Student: The target is ribosome maturation factor RimP from Actinomycetota.

Its sequence is: MDISSRIIELAAPAAEAVGLVVEGVDVTAAGKRSRVLVTVDLPETEVGSADLDKVAEASRTIGAALDEANVPSTPYVLEVSTPGTDRALTERRHFLRARTRLVEIRLADRSVTGRVQDVDGDTVVLDVDGELQQVPLGEISEGRIVVELKRLGEK

The starting minibinder is: GKIRYIFKVEINPPVNGEPINIEVKVEFVVDEDDDLDADEIKKEVIEKFGEELKDRGYEWLVENAEEYYEELKKAGKVKLTLIRQVEDDQ

Predicted structure:
Amino acid sequence: MDISSRIIELAAPAAEAVGLVVEGVDVTAAGKRSRVLVTVDLPETEVGSADLDKVAEASRTIGAALDEANVPSTPYVLEVSTPGTDRALTERRHFLRARTRLVEIRLADRSVTGRVQDVDGDTVVLDVDGELQQVPLGEISEGRIVVELKRLGEK
Amino acid sequence: GKIRYIFKVEINPPVNGEPINIEVKVEFVVDEDDDLDADEIKKEVIEKFGEELKDRGYEWLVENAEEYYEELKKAGKVKLTLIRQVEDDQ
């Protein structure tokens, strides 16, 4: 078992204890120490994204789990991160997390913008101006959450 | 012992269609058994984000920087990274 898989085995239960799921682990050299990057996110049953308090809690519990197991056995720096910015929505779980949000979905030759109501099997159910449309995941190139700024402009 | 924490916050606002990446860092050193004050850290992140918005000419967003940050986070335009280093001498 490689070191990344071993770290996932330790980090996943530690992250779950604070309500997060491990999306991946990357171990690289970083000067005199290994860099251990653990990417975490909310489970697909929850809407939204992880906040600072959750990331801090995960860093504590993951760090403790790795230290207790002495994995890695050499000096390391722990990084706990949320997924990258501007992440495209391409998988069922991404659209489930985007429920209630306005998304732009790009298809082969057009795009459609609507509010995600649900994901039924492999079909995204969008509310487009009050009418439900069903968009199969297999036809989606990518989705992106629309930033809704009009609330910020109102005083 | 001491632990060094660095919160890196990468923010990609789509305002005015400009392809920008704002990076905010908050660094602190605490004793290993100290709790982190997430609310205070967030306050500092918001303050630094507001300064970056102002420096880039987005002054109209500075007054609402926290609400803007929260909307960007919900839209997947914010990446949070906490770097944890044990200082020296255990």

Tutor: Every structure and change in binding here is predicted, not measured.

Student: Does the binder substitution Gln85→Glu weaken or strengthen the association with the target?

Tutor: It is predicted to do neither. Either side chain, on the binder's third strand, rests against target Val77, and the added charge finds no partner. The starting design remains the template, the best design so far, on which each candidate is built.

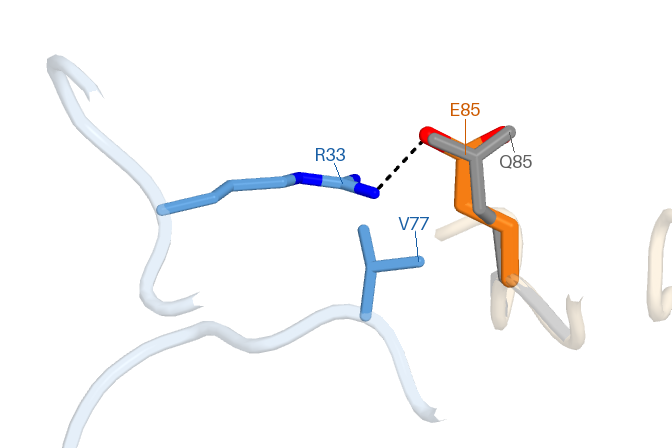
Gln85→Glu, with the old side chain gray, the new one orange, and target Arg33 and Val77 blue. In every panel, a dashed line is a polar contact in that particular model; only those that persist from model to model count as bonds in the text.

Student: Is Lys73→Asn tolerated without loss of affinity?

Tutor: Yes, with predicted affinity unchanged, so the template stays. This second-helix position gives up its salt bridge to target Asp51 but keeps its backbone hydrogen bond to target Ser49. The bridge appears dispensable.

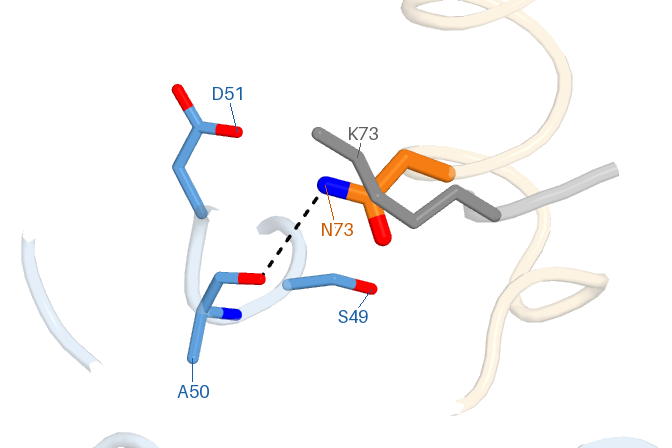
Lys73→Asn beside target Ser49, Ala50 and Asp51.

Student: Does the Leu80→Phe candidate bind more tightly than the template?

Tutor: No, modelled binding is essentially unchanged, and leucine stays. On the third strand, it nestles among target Asp51, Leu52, Val55 and Thr82. Phenylalanine loses touch with Val55 but keeps the rest, including backbone hydrogen bonds to target Ser81 and Thr82, which may be why either hydrophobic residue serves.

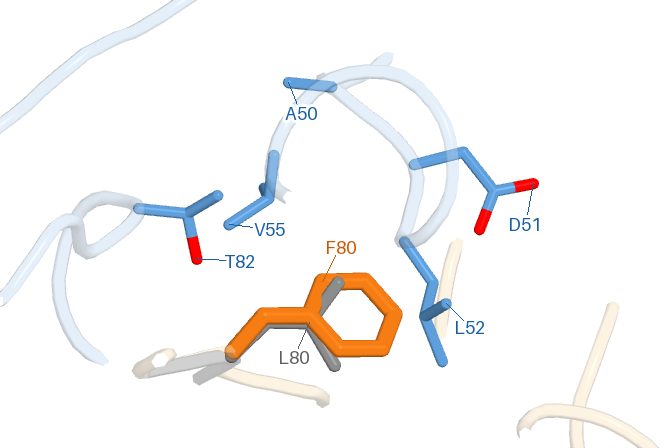
Leu80→Phe among target Asp51, Leu52, Val55 and Thr82.

Student: Would Lys42→Glu, Glu63→Tyr, Leu72→Ile and Arg84→Met together hurt how this binder sticks?

Tutor: Yes, they are predicted to hurt badly, and none is kept. In the first helix, Lys42's salt bridge to target Asp51 disappears with the charge reversal. In the second, Ile72 lacks leucine's contact with target Val147. Binder position 63 has no steady contact either way, while Met84 gains one with target Ser59. Either loss could matter, but neither is isolated.

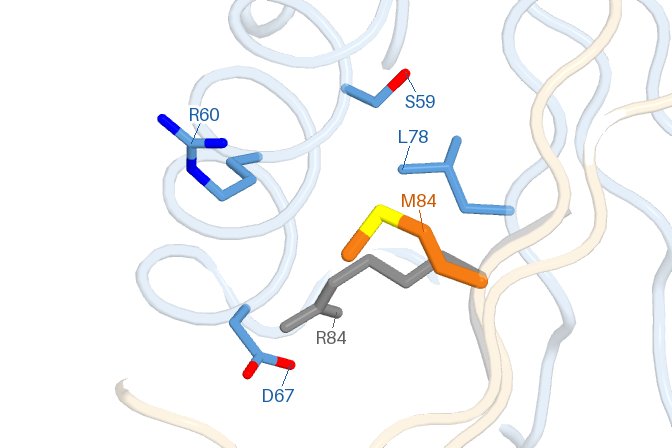
Arg84→Met with target Ser59, Arg60, Asp67 and Leu78.

Student: Where does Arg84→Met alone land relative to the template?

Tutor: On par in the predictions, so arginine stays. This third-strand position pairs with target Leu78 through its backbone, which methionine also does while touching target Ser59. The previous drop therefore probably involves the other substitutions.

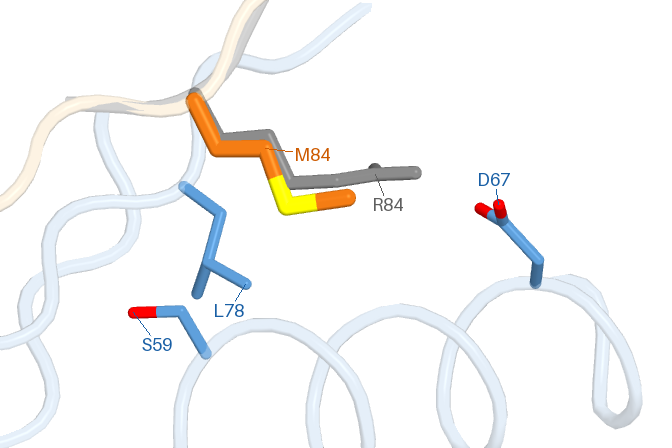
Arg84→Met near target Ser59, Asp67 and Leu78.

Student: Do Glu63→Asp, Asn64→Tyr, Glu67→Asp and Glu71→Arg weaken or strengthen the association?

Tutor: Neither, as computed, and the template stands. In the second helix, Arg71 trades glutamate's salt bridge to target Arg101 and hydrogen bond to target Glu148 for contact with target Leu152. Binder Asp67 still touches that leucine, loop residue 64 shifts from it to target Gly153, and 63 still has no steady partner. This patch seems accommodating.

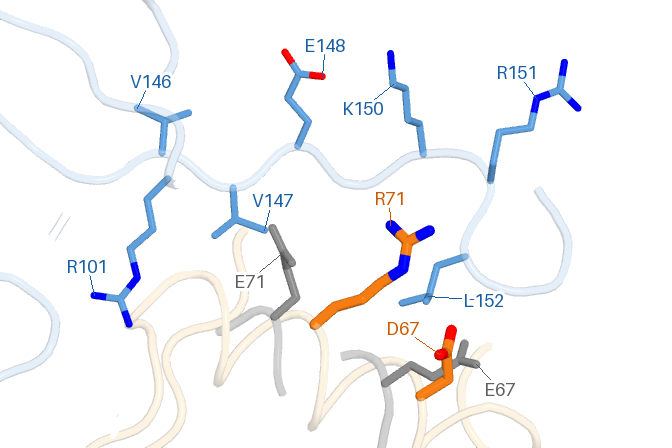
Glu71→Arg and Glu67→Asp with target Arg101, Glu148 and Leu152.

Student: Are Glu32→Tyr, Glu63→Gly, Glu67→Lys and Ala75→Tyr tolerated without loss of affinity?

Tutor: No, predicted affinity falls sharply, and they are dropped. In the template, binder Ala75 touches target Ile145 and binder Glu67 touches target Leu152, while loop positions 32 and 63 lack lasting contacts. Tyrosine might crowd the alanine's site, but the candidate cannot be placed reliably on the target, so that is a guess.

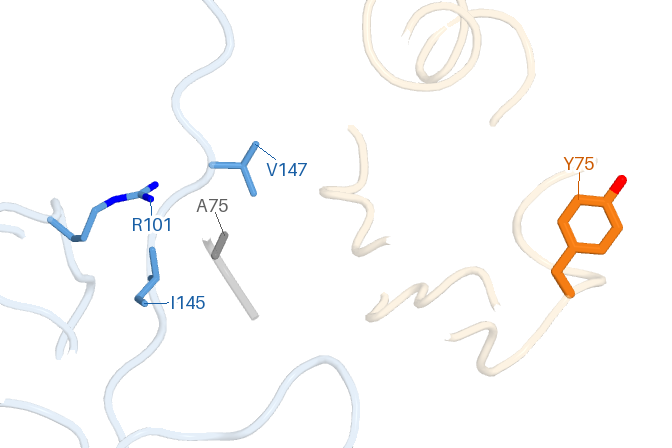
Ala75→Tyr, laid onto the template's pose, with target Arg101, Ile145 and Val147.

Student: Does Glu67→Met make the binder hold more tightly?

Tutor: No, expected binding is about the same, so glutamate remains. Methionine lets go of target Leu152, suggesting that this second-helix contact contributes little.

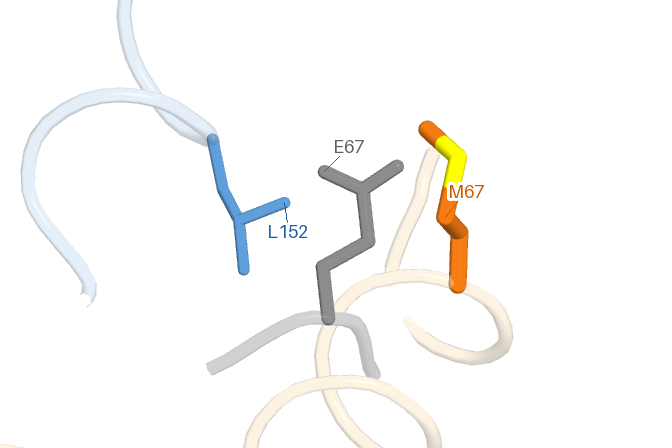
Glu67→Met with target Leu152.

Student: Would Asn12→Ala, Lys73→Asn, Ala75→Gln and Lys79→Gln hurt binding?

Tutor: No, they are actually predicted to help, and this candidate becomes the template. On the third strand, Gln79 keeps lysine's contacts with target Pro83 and Gly84 and adds hydrogen bonds to target Ser81 and the Thr82 backbone. In the second helix, Gln75 exchanges target Ile145 for Val147 and bonds to the target's Glu148 backbone. Glutamine's amide both donates and accepts hydrogen bonds, which plausibly suits such exposed backbone.

On the first strand, Ala12 still touches target Thr85 but loses asparagine's hydrogen bond. Binder Asn73 again gives up the bridge to target Asp51, a neutral change alone. No single substitution can take the credit.

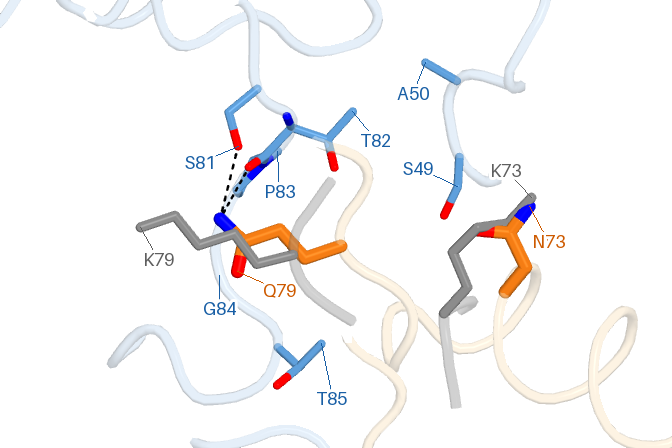
Lys79→Gln and Lys73→Asn with target Ser49, Ser81, Thr82, Pro83 and Gly84.

Student: Where does a candidate with Leu72→Arg, Lys77→Leu, Leu80→Phe and Arg84→Lys land against this new template?

Tutor: Below it, by prediction, so it is set aside. Binder Arg72 loses leucine's hydrophobic contact with target Val147. In the following loop, Leu77 still meets that valine but lacks lysine's hydrogen bonds to the target backbone at Thr85 and Ile145. Binder positions 80 and 84 keep their backbone pairing, so suspicion falls more on 72 and 77.

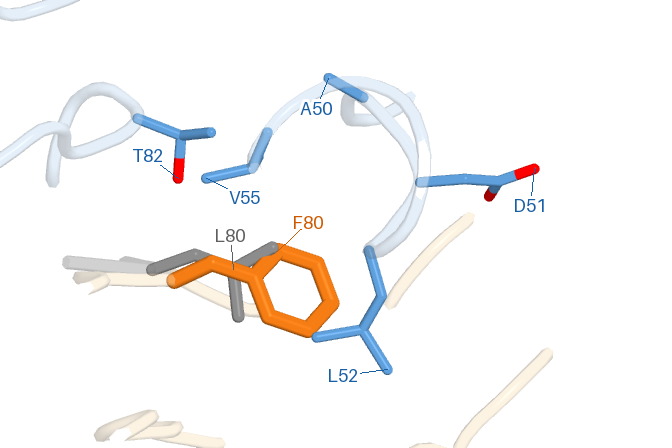
Leu80→Phe beside target Asp51, Leu52, Val55 and Thr82.

Student: Do Pro14→Val, Val78→Phe, Thr81→Gln and Gln85→Trp weaken or strengthen the association?

Tutor: They weaken it greatly in the model, and none carries forward. First-strand Pro14 lies against target Val147 and Leu149, whereas valine only grazes target Lys150. On the third strand, position 78 stays marginal, Gln81 moves a hydrogen bond from target Ser81 to Glu79, and Trp85 still meets target Val77. Losing the proline's fit or adding bulk along the strand could be responsible.

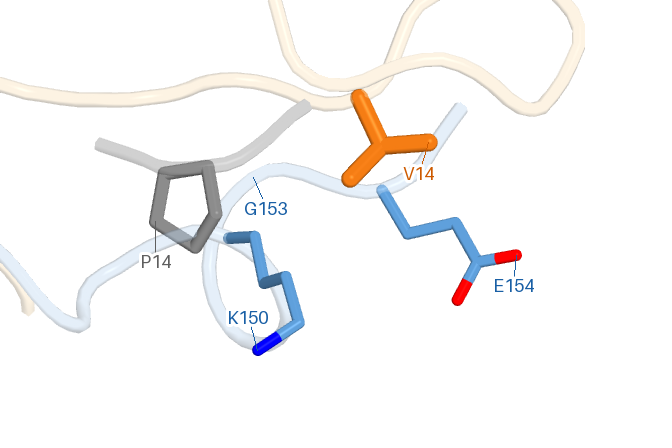
Pro14→Val, with the old binder laid onto the new pose, near target Lys150, Gly153 and Glu154.

Student: Can the binder take Pro14→Phe, Tyr68→Trp, Gln75→Glu and Gln79→Val without losing affinity?

Tutor: No, the computed loss is large, and the template holds. Binder Glu75 and Val79 merely brush the target, without the glutamines' hydrogen bonds, and binder Lys77 loses its bonds to target Thr85 and Ile145, gaining one to Glu148. Binder Phe14 reaches target Leu149, Arg151 and Leu152, and Trp68 retains tyrosine's contact with the last. The lost polar contacts may outweigh those gains.

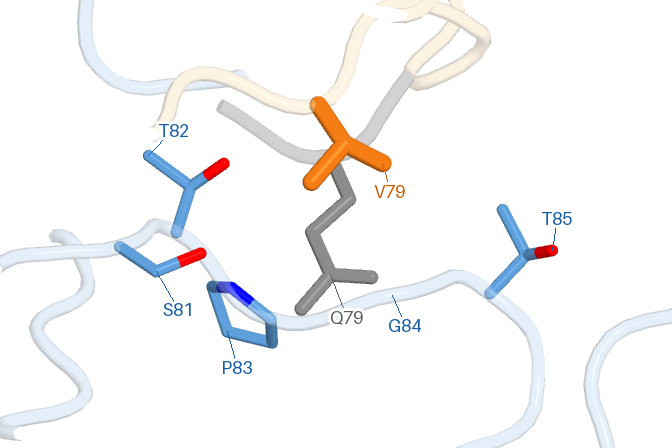
Gln79→Val alongside target Ser81 through Thr85.

Student: Does the Gly50→Ala candidate bind more tightly than the template?

Tutor: No, predicted binding is essentially the same, and glycine stays. Neither residue at this first-helix position engages the target steadily.

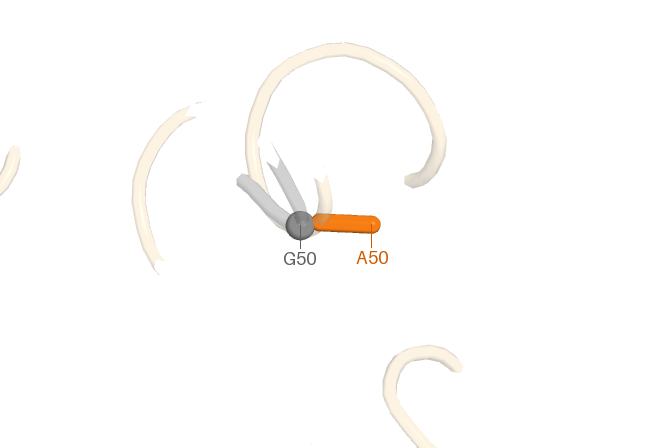
Gly50→Ala, with no target residue close enough to draw.

Student: Would Pro13→Phe hurt how the binder sticks?

Tutor: No, it is expected to help, and this becomes the template. Neither residue at this first-strand position makes a lasting target contact, so direct contacts don't explain the gain. Elsewhere, target Asp51 gains a salt bridge from binder Lys42 and a hydrogen bond from binder Tyr69, though the binder's like-charged Glu70 also comes close. The binder may settle a little differently.

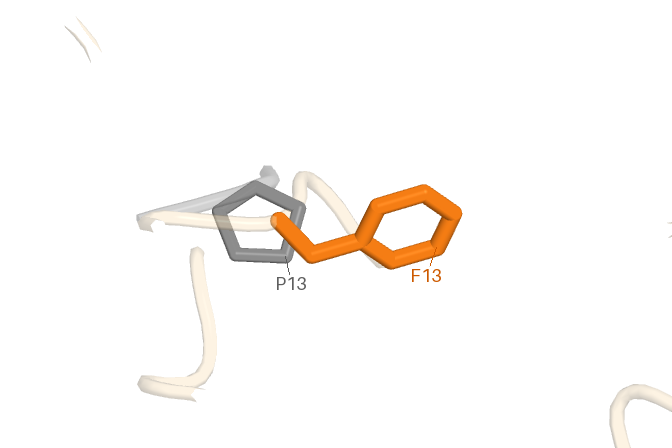
Pro13→Phe, with no target residue within drawing range.

Student: Where do Ala12→Ile, Glu67→Val, Lys74→Glu and Leu82→Trp put the binder relative to the template?

Tutor: Far below it in predicted binding, so they are discarded. In the template, third-strand Leu82 fits against target Ala56 and Ser59 and pairs with the backbone of target Val80. Binder Ala12 touches target Thr85, Lys74's backbone bonds to target Arg101, and binder Glu67 has no steady partner. Tryptophan may be too large at 82, but no dependable bound arrangement emerges to show the cause.

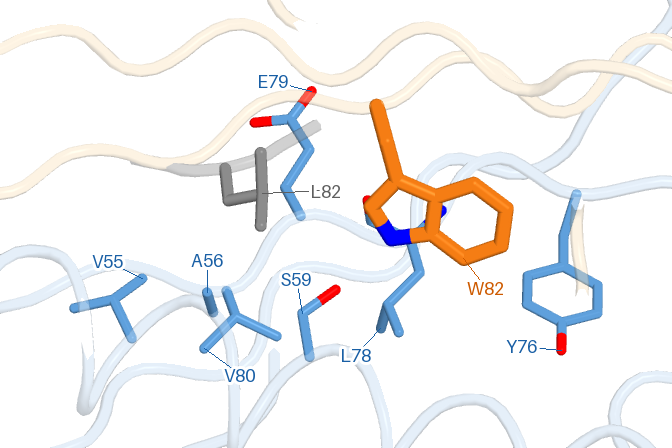
Leu82→Trp, laid onto the template's pose, with target Ala56, Ser59 and Val80.

Student: Which design is best overall?

Tutor: The one carrying Asn12→Ala, Pro13→Phe, Lys73→Asn, Ala75→Gln and Lys79→Gln. It is predicted to bind far better than the start, with a confidently modelled interface.

Its sequence is: GKIRYIFKVEIAFPVNGEPINIEVKVEFVVDEDDDLDADEIKKEVIEKFGEELKDRGYEWLVENAEEYYEELNKQGKVQLTLIRQVEDDQ

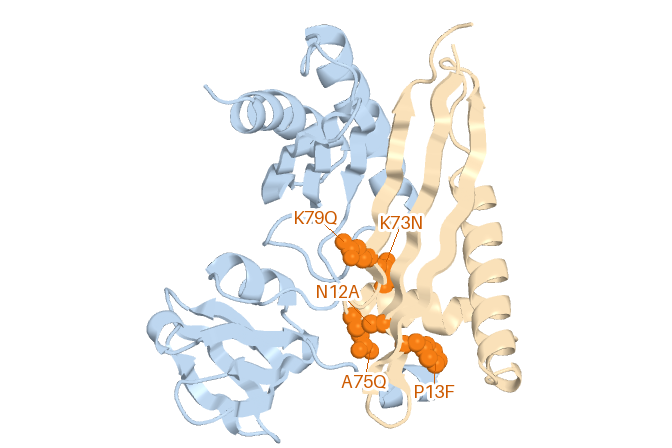
The final complex, with the target pale blue, the binder pale orange, and side chains that differ from the start as orange spheres.

Student: What does this target want from a binder?

Tutor: The predictions favor a strand whose positions 80, 82 and 84 pair backbone to backbone with target Thr82, Val80 and Leu78. Hydrophobic side chains at binder 80 and 82 meet the target's helix, with leucine or phenylalanine serving at 80, while 84 and 85 tolerate some change.

Around that strand, they favor hydrogen bonds from binder Gln75, Lys77 and Gln79 to the target backbone, binder Pro14 against target Val147 and Leu149, and a positive binder Lys42 near target Asp51. Phenylalanine at binder 13 helps, apparently indirectly.

They argue against reversing the charge at binder 42, replacing Pro14 or Leu72, removing those hydrogen bonds, or putting large aromatics at 75 or 82. Each of these cautions comes from combined substitutions, so it marks a risk without proving a cause.